# Side-chain changes in an Fv against a Yokenella regensburgei toxin

This site on a Yokenella regensburgei toxin posed a mixed chemical problem. Its helices, strand and loops placed greasy side chains beside arginines, glutamates and glutamines, so a binder had to cover hydrophobic surface while leaving polar groups with partners or water.

Target sequence: MDAIFVELPPFERSRALYLSDERFRELQIVLLQNPHAGEVIQHTGGLRKLRFKDVMRGKGTHGGLRIIYYWWQQRMQFLLFTLYNKNEMTDLTKEQCQVLAQLLRQRVRGL

Starting antibody Fv: VH: QVQLVQSGAEVKKPGASVKVSCKAFGYTFTIDYIHWVRQAPGQGLEWVGWIAPRSGKTNYAQKFQGRVTMTRDTSISTAYMELSRLRSDDTAVYYCARLDIIGGSFGIWGQGTMVTVSS VL: DIQMTQSPSSVSASVGDRVTIACRASESIDLDLNWYQQRPGKAPQLLIYAASLLQSGVPSRFSGSGSGTDFTLTINSLQPEDFATYYCQQGRSGRFTFGGGTKLEIK

A model of the two together, with the target as the first chain:
């Protein structure tokens, strides 16, 4: 399928910390093959959390990434919101989820 | 409670160097960028640069390139800014601030460190 | 670097007034515009992020609007505690910049 990947600023900042260009391309392929691969995060207006393997040389097999995204089917766009390493954060806080939900509303519905 | 605590005021002569510390409390130090912002007396805010504590990667404002060095020690959750070849117009309050990677903003600031450069 | 131009540089107003402060970016920054309040002798405090989103604990009389290059901070029904200097800041590029500031003086 043809789709556009839009990196929101939190994702751009997070990607610089956690993902090489090669790993980012792999993520895009996963999402293109299954836009619904991530589980819906309740009370966010449809944000999804995808578990994505964080393969780091010399680190072992721990350290999974969580990718927060929205599949905007009407526009054929993946909105990439943020990512984090589960070993550093177990989950997003309620406040963080509220911020991301507001960013989604601004992007999808205008102000 | 999330907090950034900076080292104390410094008085320096022109040509010297200063190193200001910024210790983080109440959050995982490696998840967000630390920015440095200065403010000369009676003047506006001036961005100096940032460090990514996870990697040690830095980015400096052009004005400070070659005179500023930002480092960190993740074992004590502390960021540092060193400014060399000080001039009188480097007299300012120097702030560290945490970039909220999700919000894209500076919600947490250190208390500021006054650096006075005088002969 | 992205230049941020604030206007006016200062404004005098009375309690209860509506005050509007403008910020213009030299190129599009989409919604990546933040507003800060700084009281004398204190560190800046975040008021608004992403152009229009209120930081937790900020009174609803503060609002932000705009996108692209033109942004506005509005204070409805000015209060005595709003005496401060206000800064905009762009977060779009990896080389952040601030506006020159607007000093709000209460008559």

All structures and binding outcomes here were computed, with no measured affinities behind them. Numbering runs sequentially along each chain, not by an antibody scheme. Binder residues are marked VH or VL, and unmarked residues belong to the target. Each variant was compared with its parent, the best design up to that point.

## VH I31V and VH I101P

VH Ile31 rested against target Met89, while VH Ile101, in CDR-H3, touched Ser14 and hydrogen-bonded through its backbone to Arg13. Introduced together, VH I31V and I101P were a large setback for predicted binding and were dropped. No reliable pose emerged. Proline restricts the backbone and lacks an amide hydrogen, so it may have distorted the loop, though its effect was not isolated.

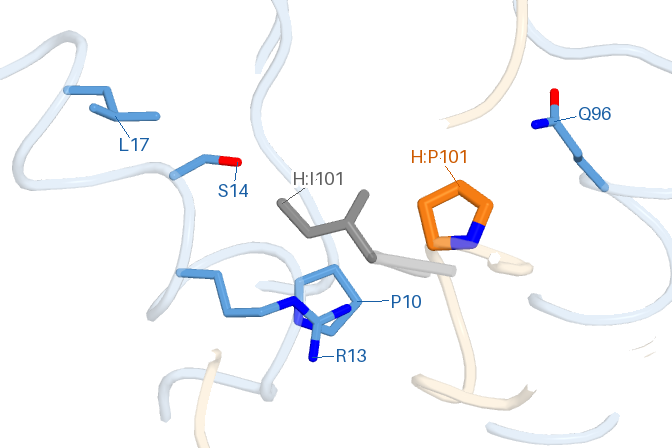
VH I101P near target Arg13, Ser14 and Leu17, with the old side chain gray, the new one orange and target residues blue. Each close-up shows one of several predicted models, with close polar atoms joined by dashes; a bond that most other predictions lack is treated as absent in the text.

## VH I101W

VH I101W put a large indole in place of the isoleucine beside Arg13 and Ser14. There was reason to expect weaker binding, and the parent stayed. The complex was too uncertain to show why tryptophan fared poorly in this background.

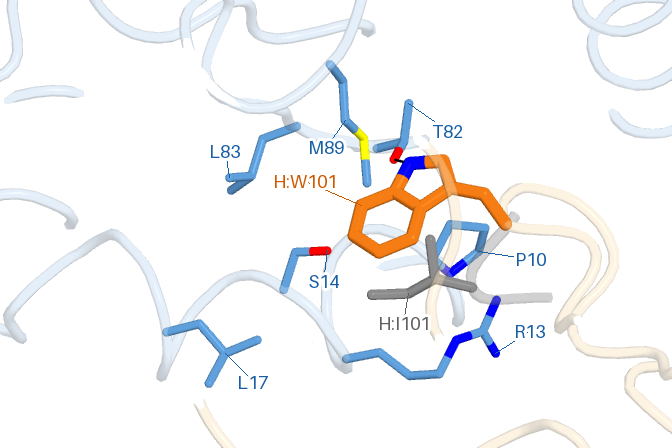
VH I101W with target Arg13, Ser14, Thr82 and Met89.

## VL L31S

VL Leu31, in CDR-L1, lay against Gln106. With VL L31S, the modelled complex seemed far more loosely bound, and leucine was retained. The variant had no dependable pose, but a small polar serine probably could not supply leucine's packing against the helix.

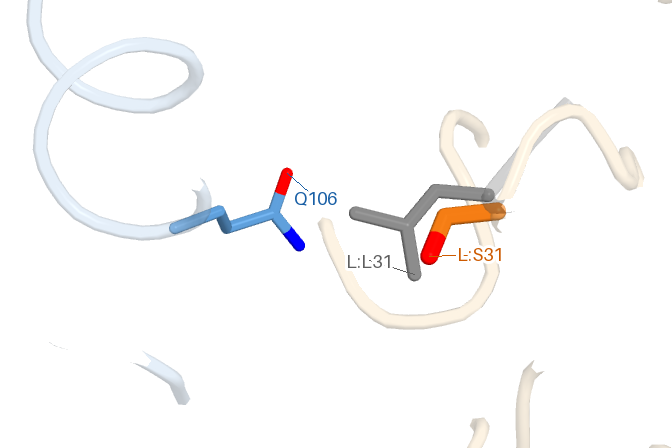
VL L31S beside target Gln106, with the variant laid onto the parent's pose.

## VH I31V and VH G103T

VH I31V shortened the CDR-H1 residue on Met89, and VH G103T replaced a CDR-H3 glycine that only grazed Arg13 and Val99. Predicted binding improved over the parent, and both changes were carried forward.

VH Val31 now met Glu88, and VH Thr103 packed against Gln96 and Val99. VH Thr28 reached Glu88, VH Ile101 reached Leu17, and VH Asp100 hydrogen-bonded to Gln96, although VL Asp30 lost its salt bridge to Arg107 and VL Ser52 its bond to Gln106. Threonine plausibly filled space that glycine left empty, but the credit belonged to the pair.

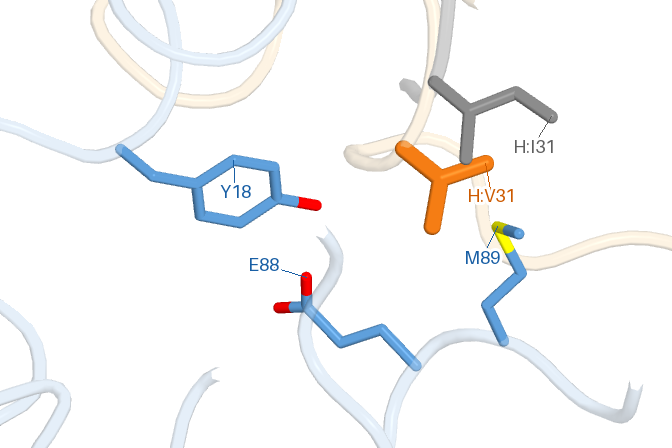
VH I31V with target Tyr18, Glu88 and Met89.

## VH L99Y and VL Y49R

VH Leu99, in CDR-H3, brushed Arg13. The framework residue VL Tyr49 contacted Glu95 and Val99 and hydrogen-bonded to Gln98. In this binder, VH L99Y with VL Y49R was a predicted setback and was not kept.

VL Arg49 preserved the same partners, and VH Tyr99 packed against and hydrogen-bonded to Arg13, while VH Tyr33 lost its packing there. These contacts did not readily explain the decline.

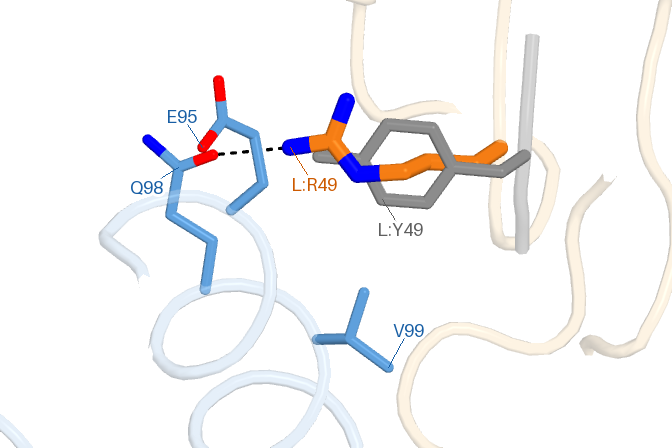
VL Y49R with target Glu95, Gln98 and Val99.

## VH I102L and VL Y49K

VH Ile102, in CDR-H3, sat against Thr82, Gln96 and Leu100, its backbone bonded to Arg13. VL Tyr49 still met Glu95, Gln98 and Val99. VH I102L with VL Y49K was expected to make binding neither stronger nor weaker, so the parent stayed.

VH Leu102 touched Pro10, Thr82 and Gln96, whereas VL Lys49 found no lasting partner. Gains elsewhere, including a backbone hydrogen bond from VL Gly91 to Arg13, may have offset the losses.

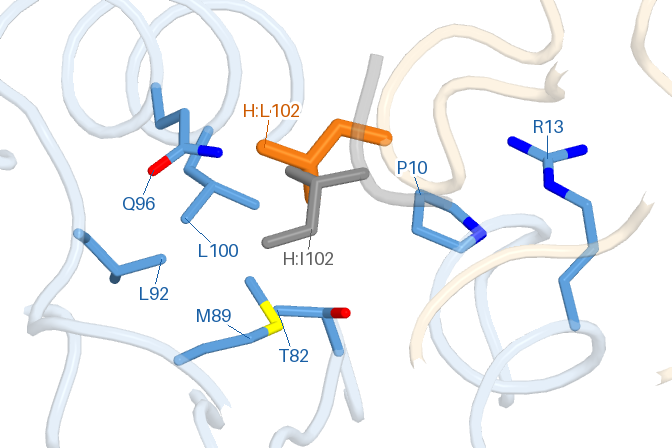
VH I102L with target Pro10, Thr82, Gln96 and Leu100.

## VL R92Y

VL Arg92, in CDR-L3, made only glancing contact with Pro9. With VL R92Y, the computed complex seemed much more loosely bound, and the change was discarded. No trustworthy pose was obtained, and so faint an original contact did not account for so large an effect.

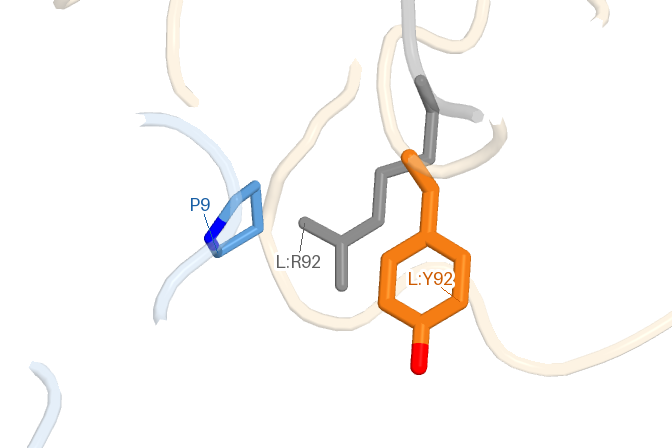
VL R92Y beside target Pro9.

## VH D32Y and VH F106L

VH D32Y in CDR-H1 and VH F106L in CDR-H3 replaced residues with no persistent target contact. Predicted binding deteriorated versus the parent, and neither was kept.

VH Tyr32 only skimmed Met89, and VH Leu106 stayed off the target. VH Ile102 gained Val99, but VH Asp100 and VH Thr103 lost Gln96, and VH Ile101 lost Leu17. One or both original residues may have supported the shape of CDR-H3.

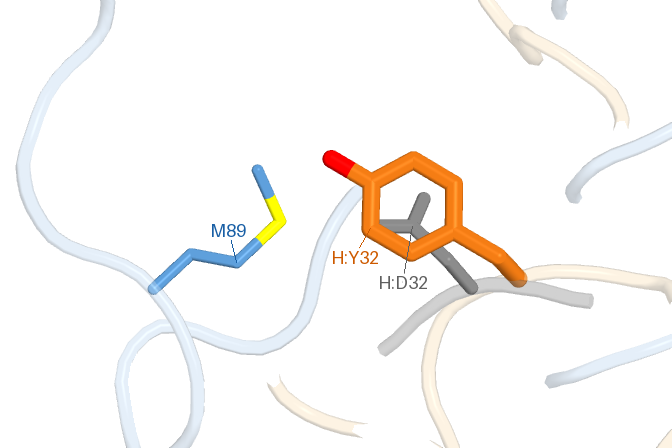
VH D32Y beside target Met89.

## VH S55N and VL G94D

Neither VH Ser55 in CDR-H2 nor VL Gly94 in CDR-L3 steadily touched the target. Introduced together, VH S55N and VL G94D were an improvement for modelled binding, and the variant became the parent.

VH Asn55 scarcely reached Ala16, and VL Asp94 had no stable partner. Elsewhere, the VL Gly91 backbone bonded to Arg13 and VH Ile101 traded Ser14 for Pro10, while VH Thr28 lost Glu88 and VH Asp100 lost Gln96. The benefit may have been indirect, through loop shape or charge.

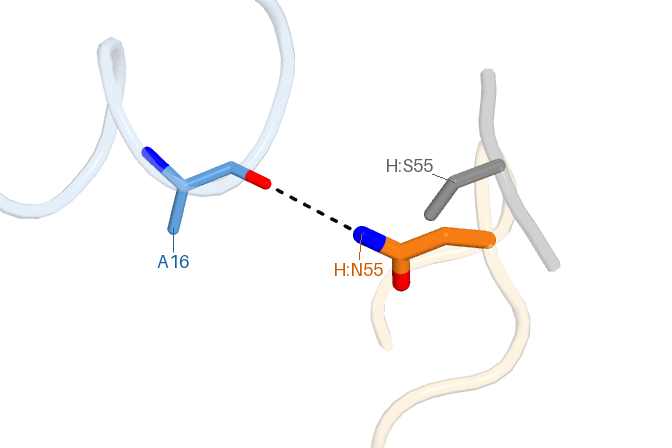
VH S55N beside target Ala16.

## VH V31F and VL D32R

In this parent, VH Val31 lay on Met89, and VL Asp32, in CDR-L1, lightly touched Pro9 and Leu103. There was reason to expect far weaker binding from VH V31F with VL D32R, and both were dropped. The pose was unresolved. Phenylalanine may have crowded the Met89 loop, or the new positive charge may have been repelled by Arg107.

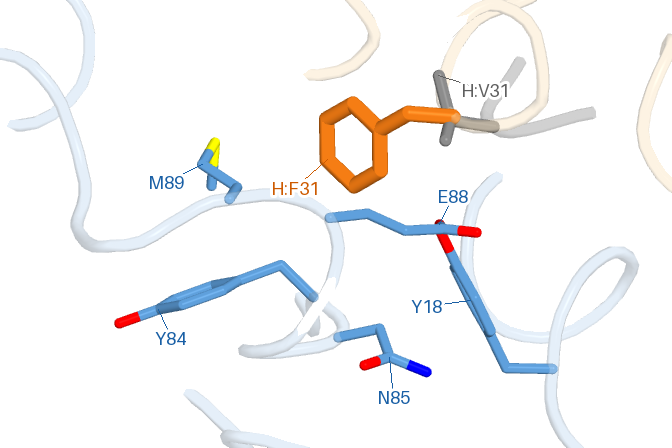
VH V31F with target Tyr18, Tyr84, Glu88 and Met89.

## VL L31V and VL R92E

VL Leu31 spanned Gln102, Leu103 and Gln106, while VL Arg92 touched Pro9 and sat near the like charge of Arg107. With VL L31V and R92E, the predicted complex seemed more loosely bound, so the parent stayed.

VL Val31 reached only Gln106, and VL Glu92 hardly met Pro9. Lost packing apparently outweighed any relief of charge repulsion, consistent with the earlier replacements at both positions.

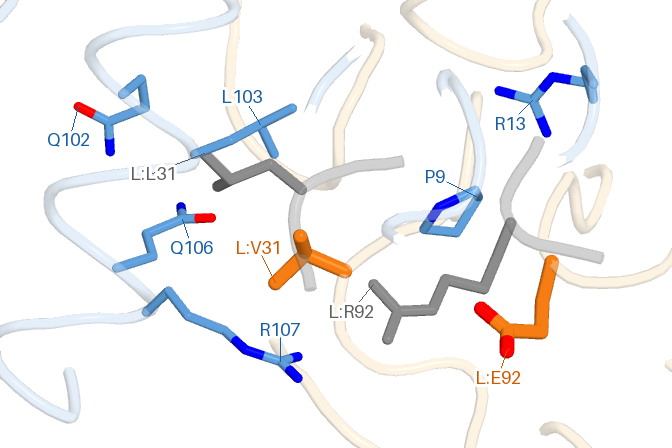
VL L31V and VL R92E with target Pro9, Gln102, Leu103, Gln106 and Arg107.

## VL G91Y

VL G91Y added a ring to the CDR-L3 glycine whose backbone bonded to Arg13. Computed binding improved over the parent, and the change was carried forward.

VL Tyr91 kept that bond and packed against Pro9. VH Ile101 left Pro10 and Arg13 for Met89 and a backbone hydrogen bond to Thr82, while VH Val31 lost Met89 and VH Thr28 regained Glu88. Aromatic rings pair well with proline, which probably contributed alongside the rearranged VH contacts.

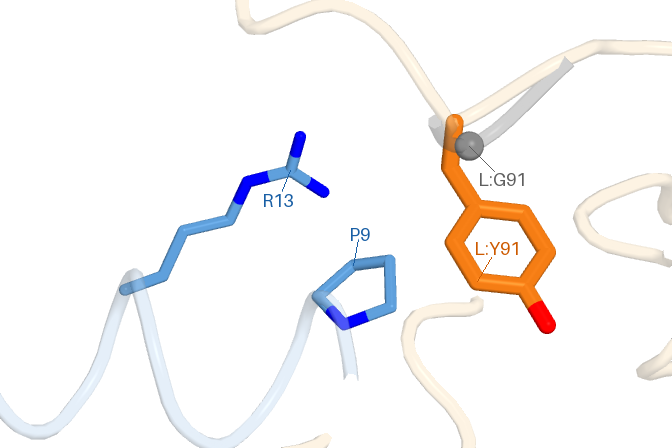
VL G91Y with target Pro9 and Arg13, the earlier binder laid onto the variant's pose.

## VH I101F and VL Y91D

VH Ile101 now engaged Thr82 and Met89, and VL Tyr91 engaged Pro9 and Arg13. Introduced into this binder, VH I101F with VL Y91D was neutral for predicted binding and was not adopted.

Both backbone bonds survived. VH Phe101 packed against Thr82, Tyr84 and Met89, and VL Asp91 exchanged Pro9 packing for a salt bridge to Arg13. These gains may have been balanced by losses, including VH Ile102 on Val99 and the VL Ser56 bond to Glu95.

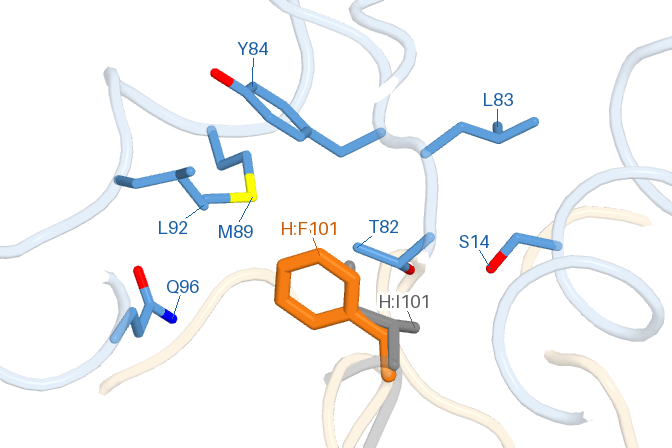
VH I101F with target Thr82, Tyr84 and Met89.

## VH T28A and VL D32Y

VH Thr28, in CDR-H1, touched Glu88 and hydrogen-bonded to its backbone. VL Asp32 lay against Pro9 and formed a salt bridge with Arg107. VH T28A with VL D32Y was expected to make binding much weaker, and both were discarded.

VH Ala28 barely reached Glu88, and VL Tyr32 covered Pro9 and Leu103 without the salt bridge. VH Ile101 also lost Thr82 and Met89. Added packing seemingly could not replace the polar links, though neither change was tested alone.

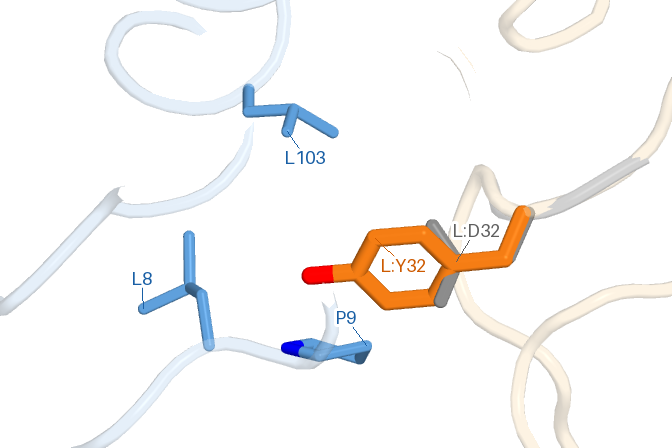
VL D32Y with target Leu8, Pro9 and Leu103, the earlier binder laid onto the variant's pose.

## VH I101W in the VL Tyr91 background

VH Ile101 lay by Thr82 and Met89, rather than by Arg13 and Ser14 as at the start. With VH I101W, the modelled complex seemed about as tightly bound, and the parent stayed.

VH Trp101 kept the backbone bond and contacted Thr82, Tyr84, Met89 and Leu92, but VH Thr28, VH Ile102 and VL Ser56 lost contacts with Glu88, Val99 and Glu95, respectively. Since the same change had set back the starting design, tolerance for bulk probably depended on how the loop sat.

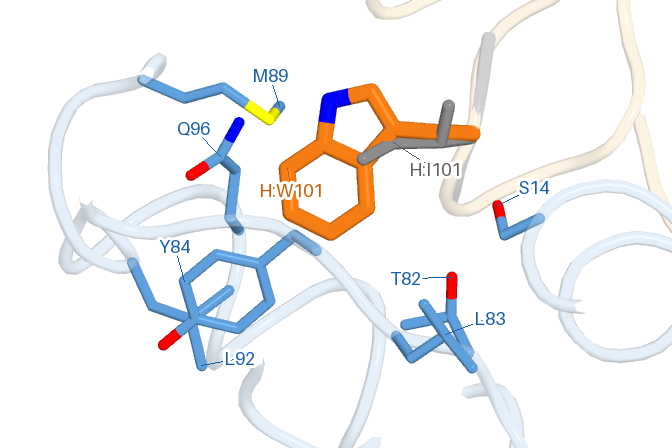
VH I101W with target Thr82, Tyr84, Met89 and Leu92.

## The resulting design and the target's preferences

The best design carried VH I31V, S55N and G103T with VL G91Y and G94D. Its predicted binding was far better than the start's, and its interface was modelled with confidence.

Final sequence: VH: QVQLVQSGAEVKKPGASVKVSCKAFGYTFTVDYIHWVRQAPGQGLEWVGWIAPRNGKTNYAQKFQGRVTMTRDTSISTAYMELSRLRSDDTAVYYCARLDIITGSFGIWGQGTMVTVSS VL: DIQMTQSPSSVSASVGDRVTIACRASESIDLDLNWYQQRPGKAPQLLIYAASLLQSGVPSRFSGSGSGTDFTLTINSLQPEDFATYYCQQYRSDRFTFGGGTKLEIK

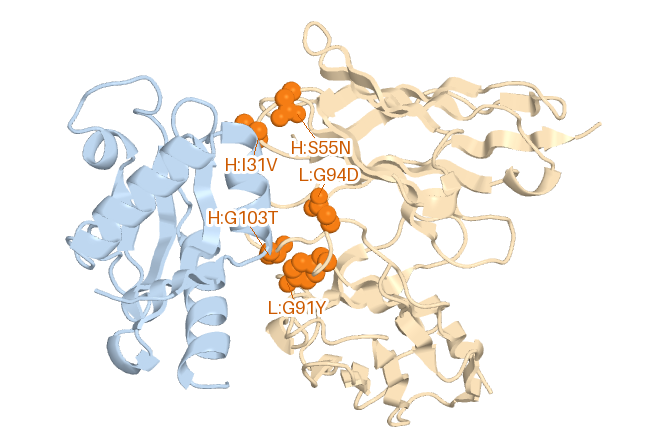
The whole final complex, with the target pale blue, the binder pale orange and side chains that differ from the start as orange spheres.

The predictions favored surrounding Arg13 with polar partners: the backbones of VL Tyr91, VL Arg92 and VL Ser93, a salt bridge from VL Asp94 in the final model, and VH Tyr33 bonding to the target backbone. Complementary charges held other parts of the site, with VL Asp30 and VL Asp32 at Arg107, and VH Arg54 at Glu88 beside the hydrogen-bonding VH Thr28.

For packing, they favored tyrosine over glycine at VL 91 against Pro9, and leucine at VL 31 against Gln106, with VL Tyr49 and VL Leu53 along the same helix. Hydrophobic residues at VH 101 and 102 covered Met89, Thr82, Val99 and Leu100, and VH Val31 with VH Thr103 was preferred as a pair. Larger rings at VH 101 brought no net gain.

The predictions argued against shrinking VL Leu31 or replacing VL Arg92. On the weaker evidence of paired changes, they also disfavored proline at VH 101, an aromatic ring at VH 31, and loss of the acid at VL 32.